User: The target is a Rieske domain-containing protein from Prevotellaceae.

Target sequence: MAVLLMATACSTDPEFSAWPCRFVYDNGLHLDQTLATATNSMSRGIFCHITESVRQGAKYLVFTNSDGLSSTQRETAAESESHYQLGLSNGIIVGYQTFNTTPNGGFIAYDAQCPNCVRNGNSLGSSKYIIQMDHKGMATCPTCKRQYMLNNRGIVVNGGKDDHKLEQYALVNCTGPTGVVSVFSRQ

Starting minibinder: GESPREMAERLERELGYEVKDPKKFDKAFRNFLKFLERRRKRMQLKSISQFDREEWIEAFLRRYFSQ

A model of the two together, with the target as the first chain:
Amino acid sequence: MAVLLMATACSTDPEFSAWPCRFVYDNGLHLDQTLATATNSMSRGIFCHITESVRQGAKYLVFTNSDGLSSTQRETAAESESHYQLGLSNGIIVGYQTFNTTPNGGFIAYDAQCPNCVRNGNSLGSSKYIIQMDHKGMATCPTCKRQYMLNNRGIVVNGGKDDHKLEQYALVNCTGPTGVVSVFSRQ
Amino acid sequence: GESPREMAERLERELGYEVKDPKKFDKAFRNFLKFLERRRKRMQLKSISQFDREEWIEAFLRRYFSQ
């Protein structure tokens, strides 16, 4: 046990994020094209950032994808009653990785904040920590400049042993661009 | 009911964590509670449910003790 404790005292990156996430969205009701592009398994490598905005009691979802599209959808009453939780502070990023190397056909969900800035900074949330997606499946933190491979489980490019990959949510499902997208943290 | 600090202490025991530096932990936990209050206000919530608070505090503890 002592040898195992010494080995486990080394920093290891958990496979899945512990931050709360609870999101279920039926795009058959909305036909949002920004989200649809990222939830189509035939158009892999396109990712969608999902945030929630509240204005005078009305809730909105804001979608921005790596293909350059952006949209805003007012939540239905039923959606608002589900009380979405979209990760730590700045939403989540969903999409199909270019290779089908993970469960659910390669569909994956990340927290949208740079994990290294969150761990090293004085704040659990800042707009400066939102990773910025490009058209090639990379996402860059504007603060620390680390780059993350969206198509390879969020691994840091040229990362050292203390660098954390993107926080990933464990329970994902996607039934297509006009289907249901669900993302839950493990509990 | 259970206060956020009492909840954190209960979850600490249940998860098998041990605070080694109480002063450092207290600072981190106060900052985390301020984060939750800012989030509550941004989302225009009257309160955070006990179920949701427990989820958030557990996530905080797992992150704090993984460093």

All structures and binding outcomes here are computed predictions, not measurements.

In the first step, would M43K change how the binder is predicted to bind?

Expert: Yes, it is predicted to bind far more weakly, so the starting design stays the incumbent. M43, on the binder's second helix, rests against target E52, while the lysine variant cannot be placed reliably on the target. A lysine near a glutamate looks favorable, so the contacts do not explain the loss.

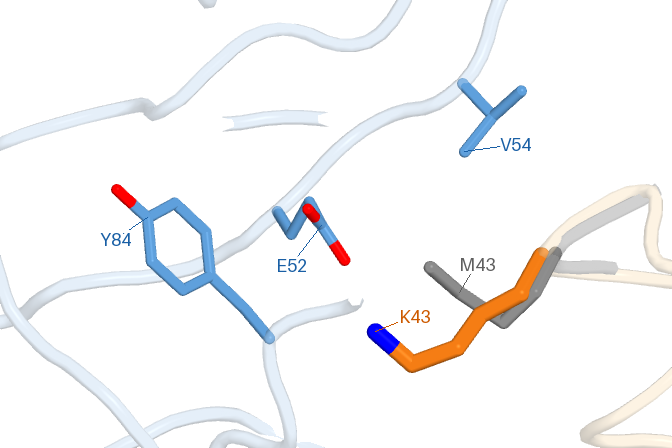
M43K is overlaid on the earlier pose, with the old side chain gray, the new one orange and target E52, V54 and Y84 blue. Dashes in these pictures mark polar contacts in a single prediction; some don't hold up in repeat predictions, and the text doesn't count them.

User: Would E55L hurt the binder's modelled grip?

Expert: No, it is predicted to improve it, and this variant becomes the incumbent. On the third helix, E55 lies against target P20 and forms a salt bridge with target R22, whereas leucine only grazes both. A nonpolar side chain may suit the proline's surroundings, though the contacts alone do not account for the gain.

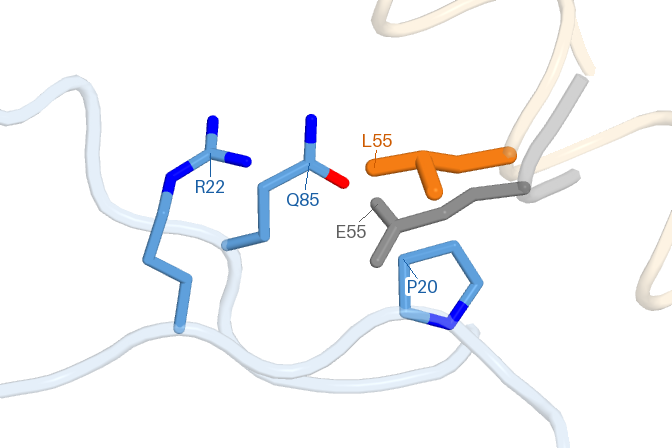
E55L is shown with target P20, R22 and Q85.

User: Does D26E tend to improve or spoil predicted binding?

Expert: It seems to do neither in the predictions, so D26 stays. Neither acid keeps a lasting contact with the target from this second-helix position, so the extra length presumably matters little.

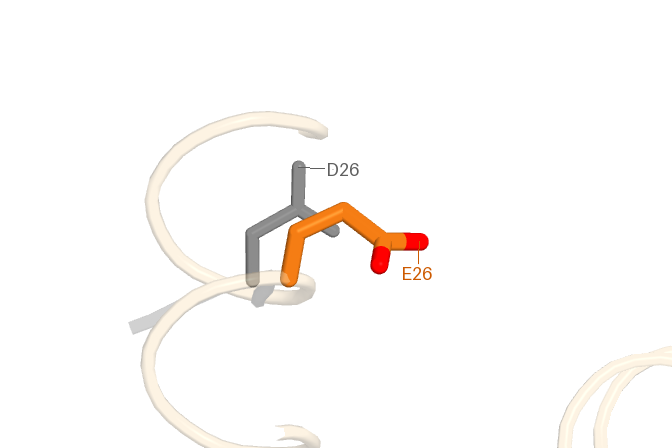
D26E is shown with no target residue near enough to draw.

User: Rate F35V as positive, negative or null for predicted affinity.

Expert: Strongly negative, by prediction, and the incumbent stands. F35, on the second helix, sits against target L88, L124 and G125, and with valine no dependable binding arrangement emerges. The short, branched side chain probably cannot span this hydrophobic patch as the ring does.

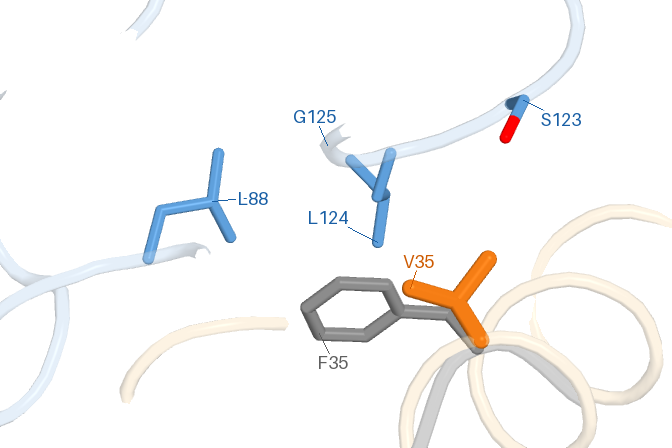
F35V is overlaid on the earlier pose beside target L88, S123, L124 and G125.

User: Would D52K leave modelled binding any different from the incumbent's?

Expert: Yes, it is expected to be much weaker, so D52 is retained. This third-helix aspartate forms a salt bridge with target R22 and a hydrogen bond to target Q85. The lysine variant has no convincing fit, plausibly because it sets a positive charge next to that arginine.

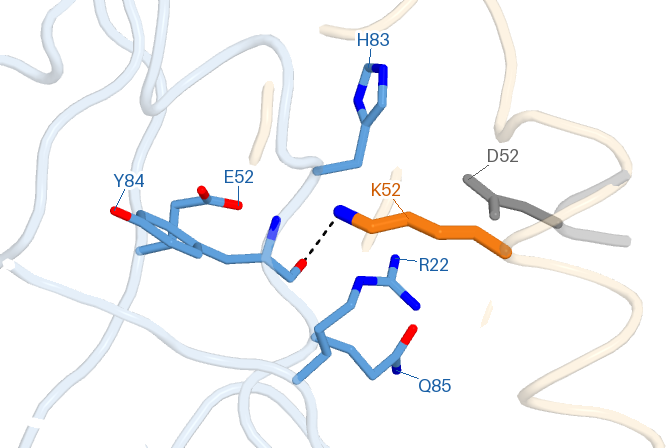
D52K appears with target R22, E52, H83, Y84 and Q85.

User: Would F32I, R38N and Q44V together hurt the predicted grip?

Expert: Yes, computed binding weakens sharply, and none is kept. On the second helix, F32 leans on target L124 and R38 just brushes it, while Q44 in the following loop meets target V54. The variant's placement is too uncertain to read new contacts from, and the blame cannot be assigned to one replacement.

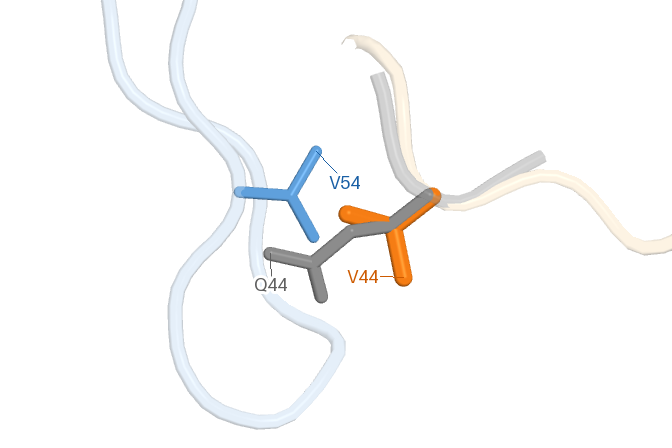
Q44V is overlaid on the earlier pose next to target V54.

User: With L55 now in place, does M43K improve or spoil predicted binding?

Expert: It is again predicted to spoil it badly, so the incumbent keeps methionine. M43 still rests on target E52, and the lysine variant still lacks a trustworthy docked position, which leaves the cause unclear.

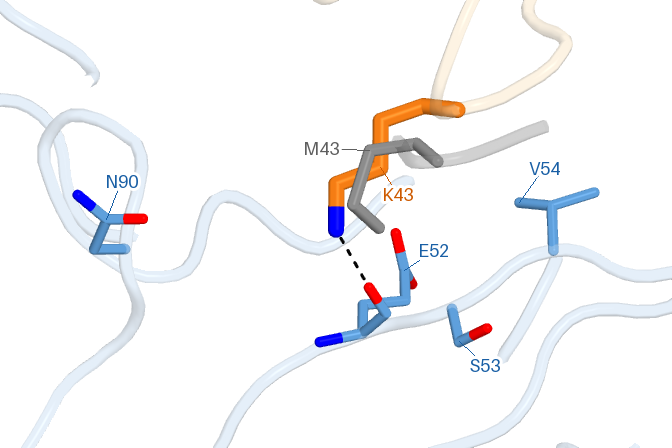
M43K is shown among target E52, S53, V54 and N90.

User: Rate F51Y with L55I as positive, negative or null for computed affinity.

Expert: Negative, by a wide predicted margin, and both are dropped. On the third helix, F51 skims target R22, while tyrosine holds no regular contact. Isoleucine at 55 settles against target P20, where leucine only grazes P20 and R22. These small changes do not explain so large a loss. Isoleucine is less suited to helices than leucine, but this step does not separate the two replacements.

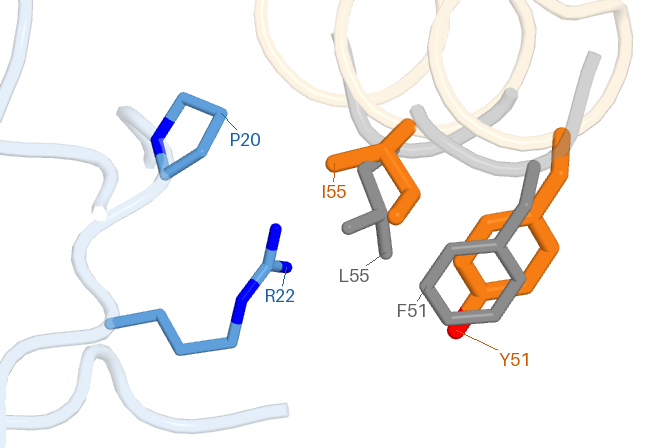
L55I and F51Y are shown with target P20 and R22.

User: Would F35Y, R42A and R62M make any difference to predicted binding?

Expert: Yes, modelled binding is far weaker, and the incumbent is unchanged. Beforehand, F35 covers target L88, L124 and G125, second-helix R42 lightly touches target S89 and N90, and third-helix R62 lies on target A18. Afterwards there is no reliable complex to inspect. Tyrosine's hydroxyl may be unwelcome near the leucines, though the other replacements could contribute.

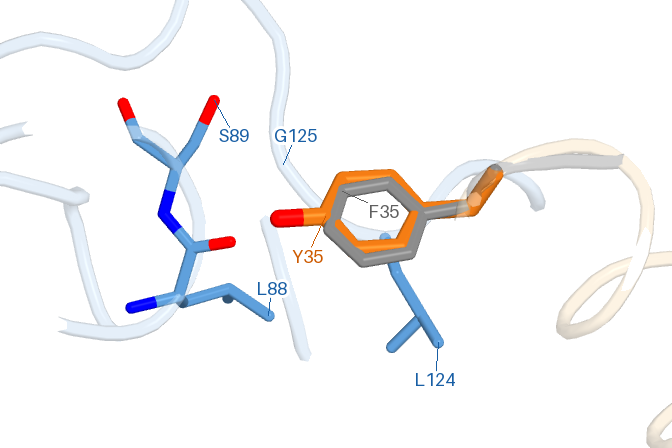
F35Y is overlaid on the earlier pose by target L88, S89, L124 and G125.

User: Would R5Y with R63W hurt the binder's computed hold?

Expert: No, the pair is predicted to strengthen it, and both enter the incumbent. Position 5, on the first helix, has no persistent target contact either way. R63, on the third, lies against target W19 and R119 and forms a salt bridge with target E167, but its positive charge is close to that of R119. Tryptophan nestles against target W19, V118, R119 and L124, with a backbone hydrogen bond to R119.

Elsewhere, binder L55 and A59 settle onto target P20, and binder S66 gains a hydrogen bond to target R119. Binder D52 loses its salt bridge with target R22, and both D52 and binder W56 lose hydrogen bonds to target Q85. Broader nonpolar contact and relief of repulsion at 63 are a plausible explanation, although R63W is not tested alone.

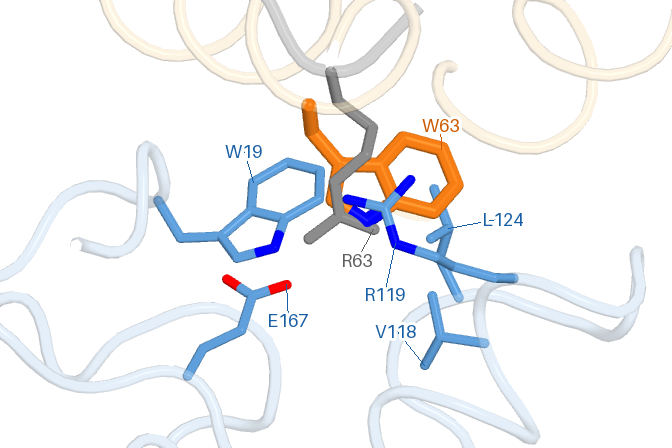
R63W is shown with target W19, V118, R119, L124 and E167.

User: Is S66Y expected to improve or spoil binding?

Expert: Neither, as far as the predictions show, so serine stays. In the binder's tail, S66 hydrogen-bonds to target R119. Tyrosine bonds to that arginine through its backbone and also lies against target P14, apparently an even trade.

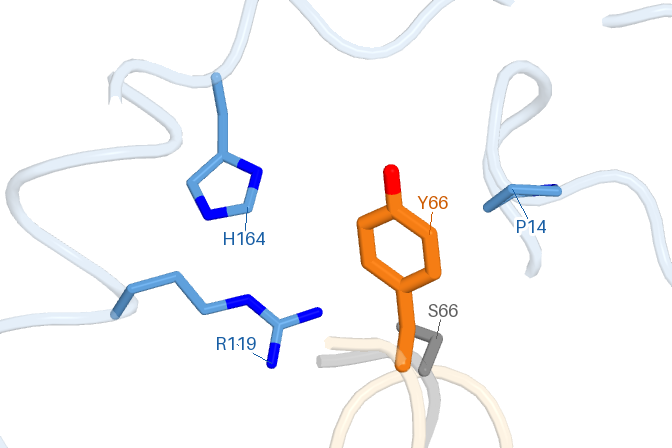
S66Y appears beside target P14, R119 and H164.

User: Rate M43Q with R62S as positive, negative or null for predicted affinity.

Expert: Null, most likely, with computed binding about the same, and neither is carried forward. M43 by now only brushes target E52 and V54, and glutamine makes no lasting contact. R62 rests on target A18, which serine scarcely reaches. Both contacts appear dispensable in this incumbent.

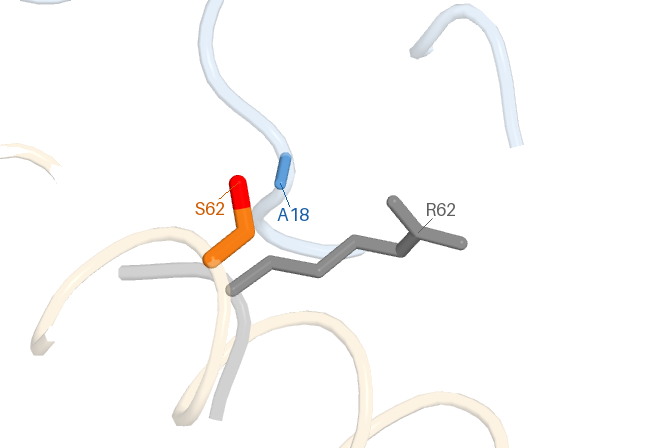
R62S is shown next to target A18.

User: Would F32V with A59E be predicted to bind any differently from the incumbent?

Expert: Yes, much more weakly in the prediction, so both are discarded. F32 leans on target L124, and A59 on the third helix fits against target W19 and P20. The variant finds no well-defined seat on the target. Valine may fall short of the leucine, or glutamate may force bulk and charge into a tight nonpolar spot, or both.

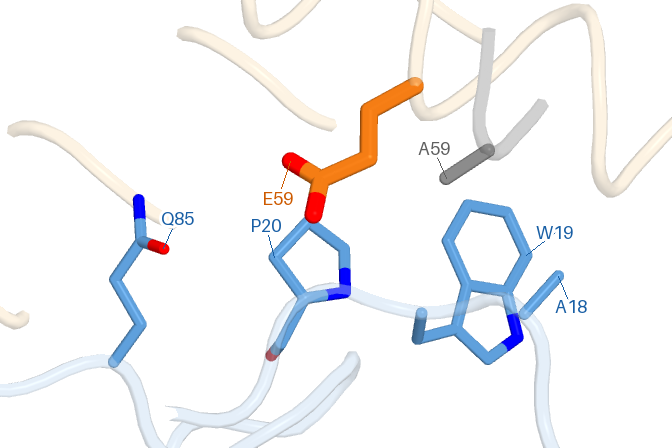
A59E is overlaid on the earlier pose with target A18, W19, P20 and Q85.

User: Would F35Y, L55Y and A59G hurt the modelled grip?

Expert: Yes, they are predicted to weaken it greatly, and the incumbent holds. Y35 keeps the phenylalanine's contacts with target L88 and L124, loses G125 and hydrogen-bonds to the L88 backbone. Y55 still meets target P20, adding a hydrogen bond to target S185 and both contact and a backbone hydrogen bond with target R186. Where A59 fits against target W19 and P20, glycine only skims target A18, W19 and R186.

Binder F32 also gains contact with target W19, while binder R38 loses its hydrogen bond to target S123. The new bonds may fail to offset glycine's looser fit and its tendency to destabilize helices, but no single cause is isolated.

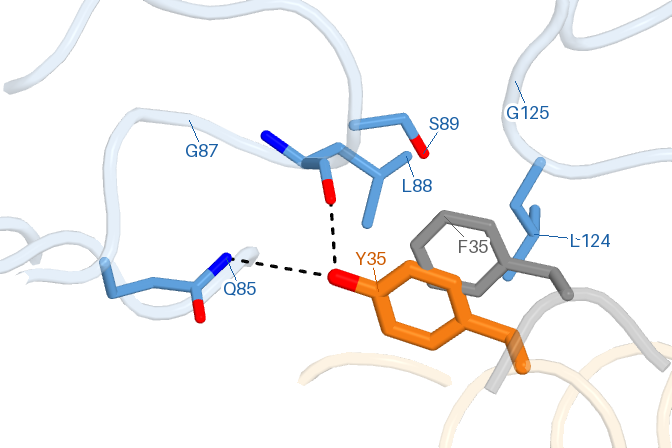
F35Y is shown with target Q85, G87, L88, S89, L124 and G125.

User: Do N31R, M43K and Q67N together tend to improve or spoil predicted binding?

Expert: They are predicted to improve it, and all three join the incumbent. On the second helix, N31 has no stable contact, while the longer arginine reaches target N122. K43 turns methionine's faint touch on target E52 and V54 into a salt bridge with E52. At the binder's end, Q67 grazes target R119, and asparagine grazes both R119 and target H164.

M43K alone fares badly in two earlier designs, so its effect probably depends on the rest of the binder. The gain belongs to the three replacements as a group.

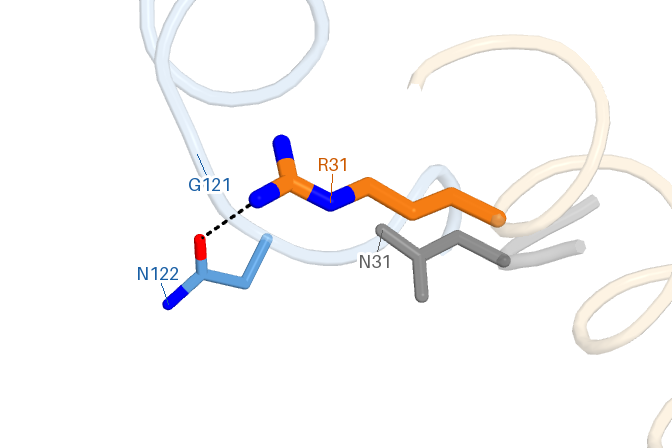
N31R is shown beside target G121 and N122.

User: Rate L15I, F35S and L55R together as positive, negative or null for modelled affinity.

Expert: Heavily negative, by prediction, so none is adopted. Position 15, on the first helix, has no consistent target contact before or after. F35 lies across target L88, S89 and L124, whereas serine merely brushes target S123, L124 and G125. Arginine at 55 gives up leucine's contact with target P20 and finds no steady partner.

Binder N67 gains a hydrogen bond to target R119, but binder R39 and W56 lose their hold on target Q85. Stripping two nonpolar contacts at once is the likely cost.

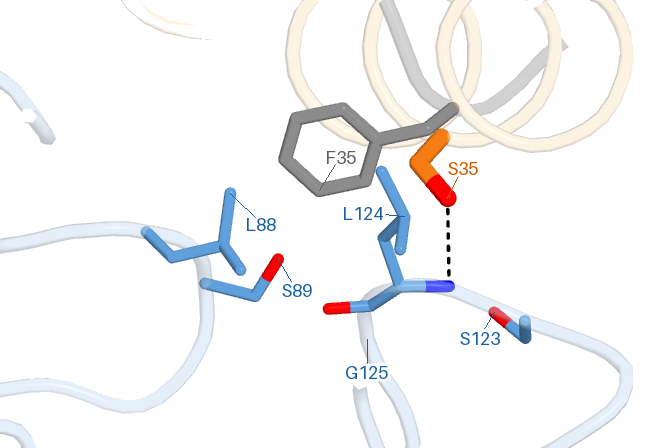
F35S appears with target L88, S89, S123, L124 and G125.

User: Would A59V alone change predicted binding?

Expert: Yes, it is expected to be far weaker, and alanine stays. Valine keeps alanine's contacts with target W19 and P20 and adds target L124, but the binder shifts. Its W63 picks up target N122, S123 and a hydrogen bond to the V118 backbone. Meanwhile, binder F35 leaves target L88, L55 leaves target P20, and R38 loses its bond to target S123. The added bulk seems to pry the binder out of its seat.

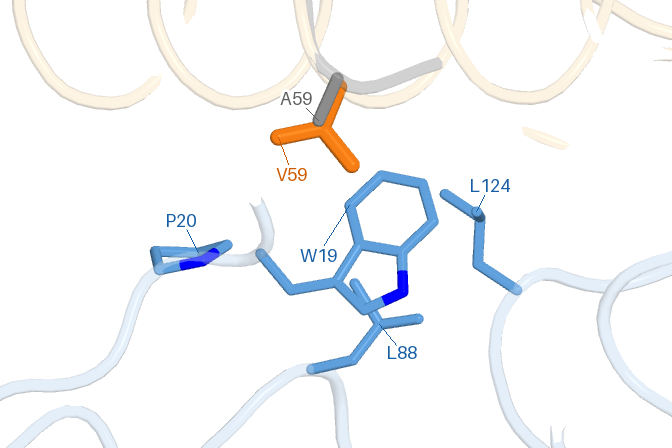
A59V is shown with target W19, P20, L88 and L124, with the old binder overlaid on the new pose.

User: Would F35L hurt the binder's predicted grip?

Expert: Yes, computed binding weakens greatly, so F35 remains. Phenylalanine touches target L88, S89 and L124, while leucine keeps only L124. The binder moves, with its R31 gaining a hydrogen bond to the backbone of target N122 and its R39 losing one to target Q85. Being hydrophobic is apparently not enough here without the ring's breadth.

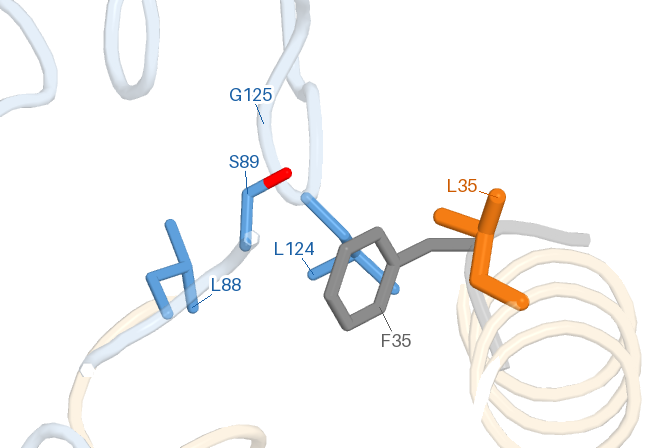
F35L is shown with target L88, S89, L124 and G125.

User: Which design is best overall, and what does this target want from a binder?

Expert: The last incumbent, carrying R5Y, N31R, M43K, E55L, R63W and Q67N, is predicted to bind far better than the start, and its interface is modelled with confidence.

Final sequence: GESPYEMAERLERELGYEVKDPKKFDKAFRRFLKFLERRRKRKQLKSISQFDRELWIEAFLRWYFSN

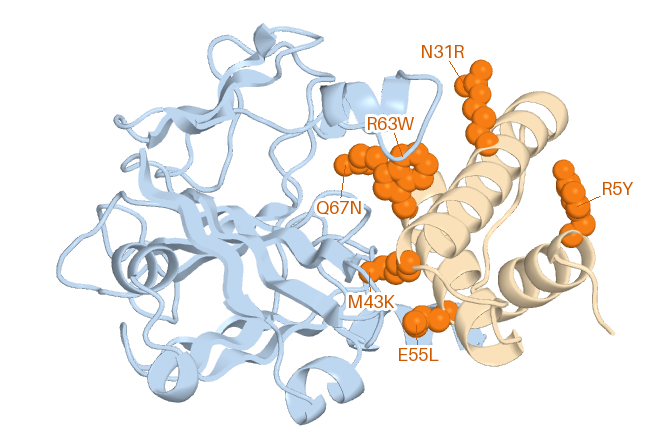
The final complex has the target in pale blue and the binder in pale orange, with side chains that differ from the start as orange spheres.

The predictions favor a nonpolar core on the binder's second and third helices. F35 spans target L88, S89 and L124, with F32 also on L124. Binder W56, F60 and W63 gather around target W19, and W63 extends to target V118, R119 and L124. The evidence is clearest for phenylalanine at 35, a small alanine at 59 against target W19 and P20, and leucine over glutamate at 55. Support for tryptophan at 63 and phenylalanine at 32 comes from combined steps, and W56 and F60 are never varied.

Around that core, the favored design has polar side chains. R31 meets target N122, Q44 meets target V54, and K43 pairs with target E52, while R38, R39 and S66 hydrogen-bond to target S123, Q85 and R119 respectively.

The predictions disfavor shrinking F35, enlarging A59 and putting lysine at 52 near target R22. Tyrosine at 35, glycine at 59, smaller residues at 32 and further replacements at 55 appear only in losing combinations, and lysine at 43 is favored only alongside the later changes. Overall, they favor adding contacts at the rim while preserving the fit of the core.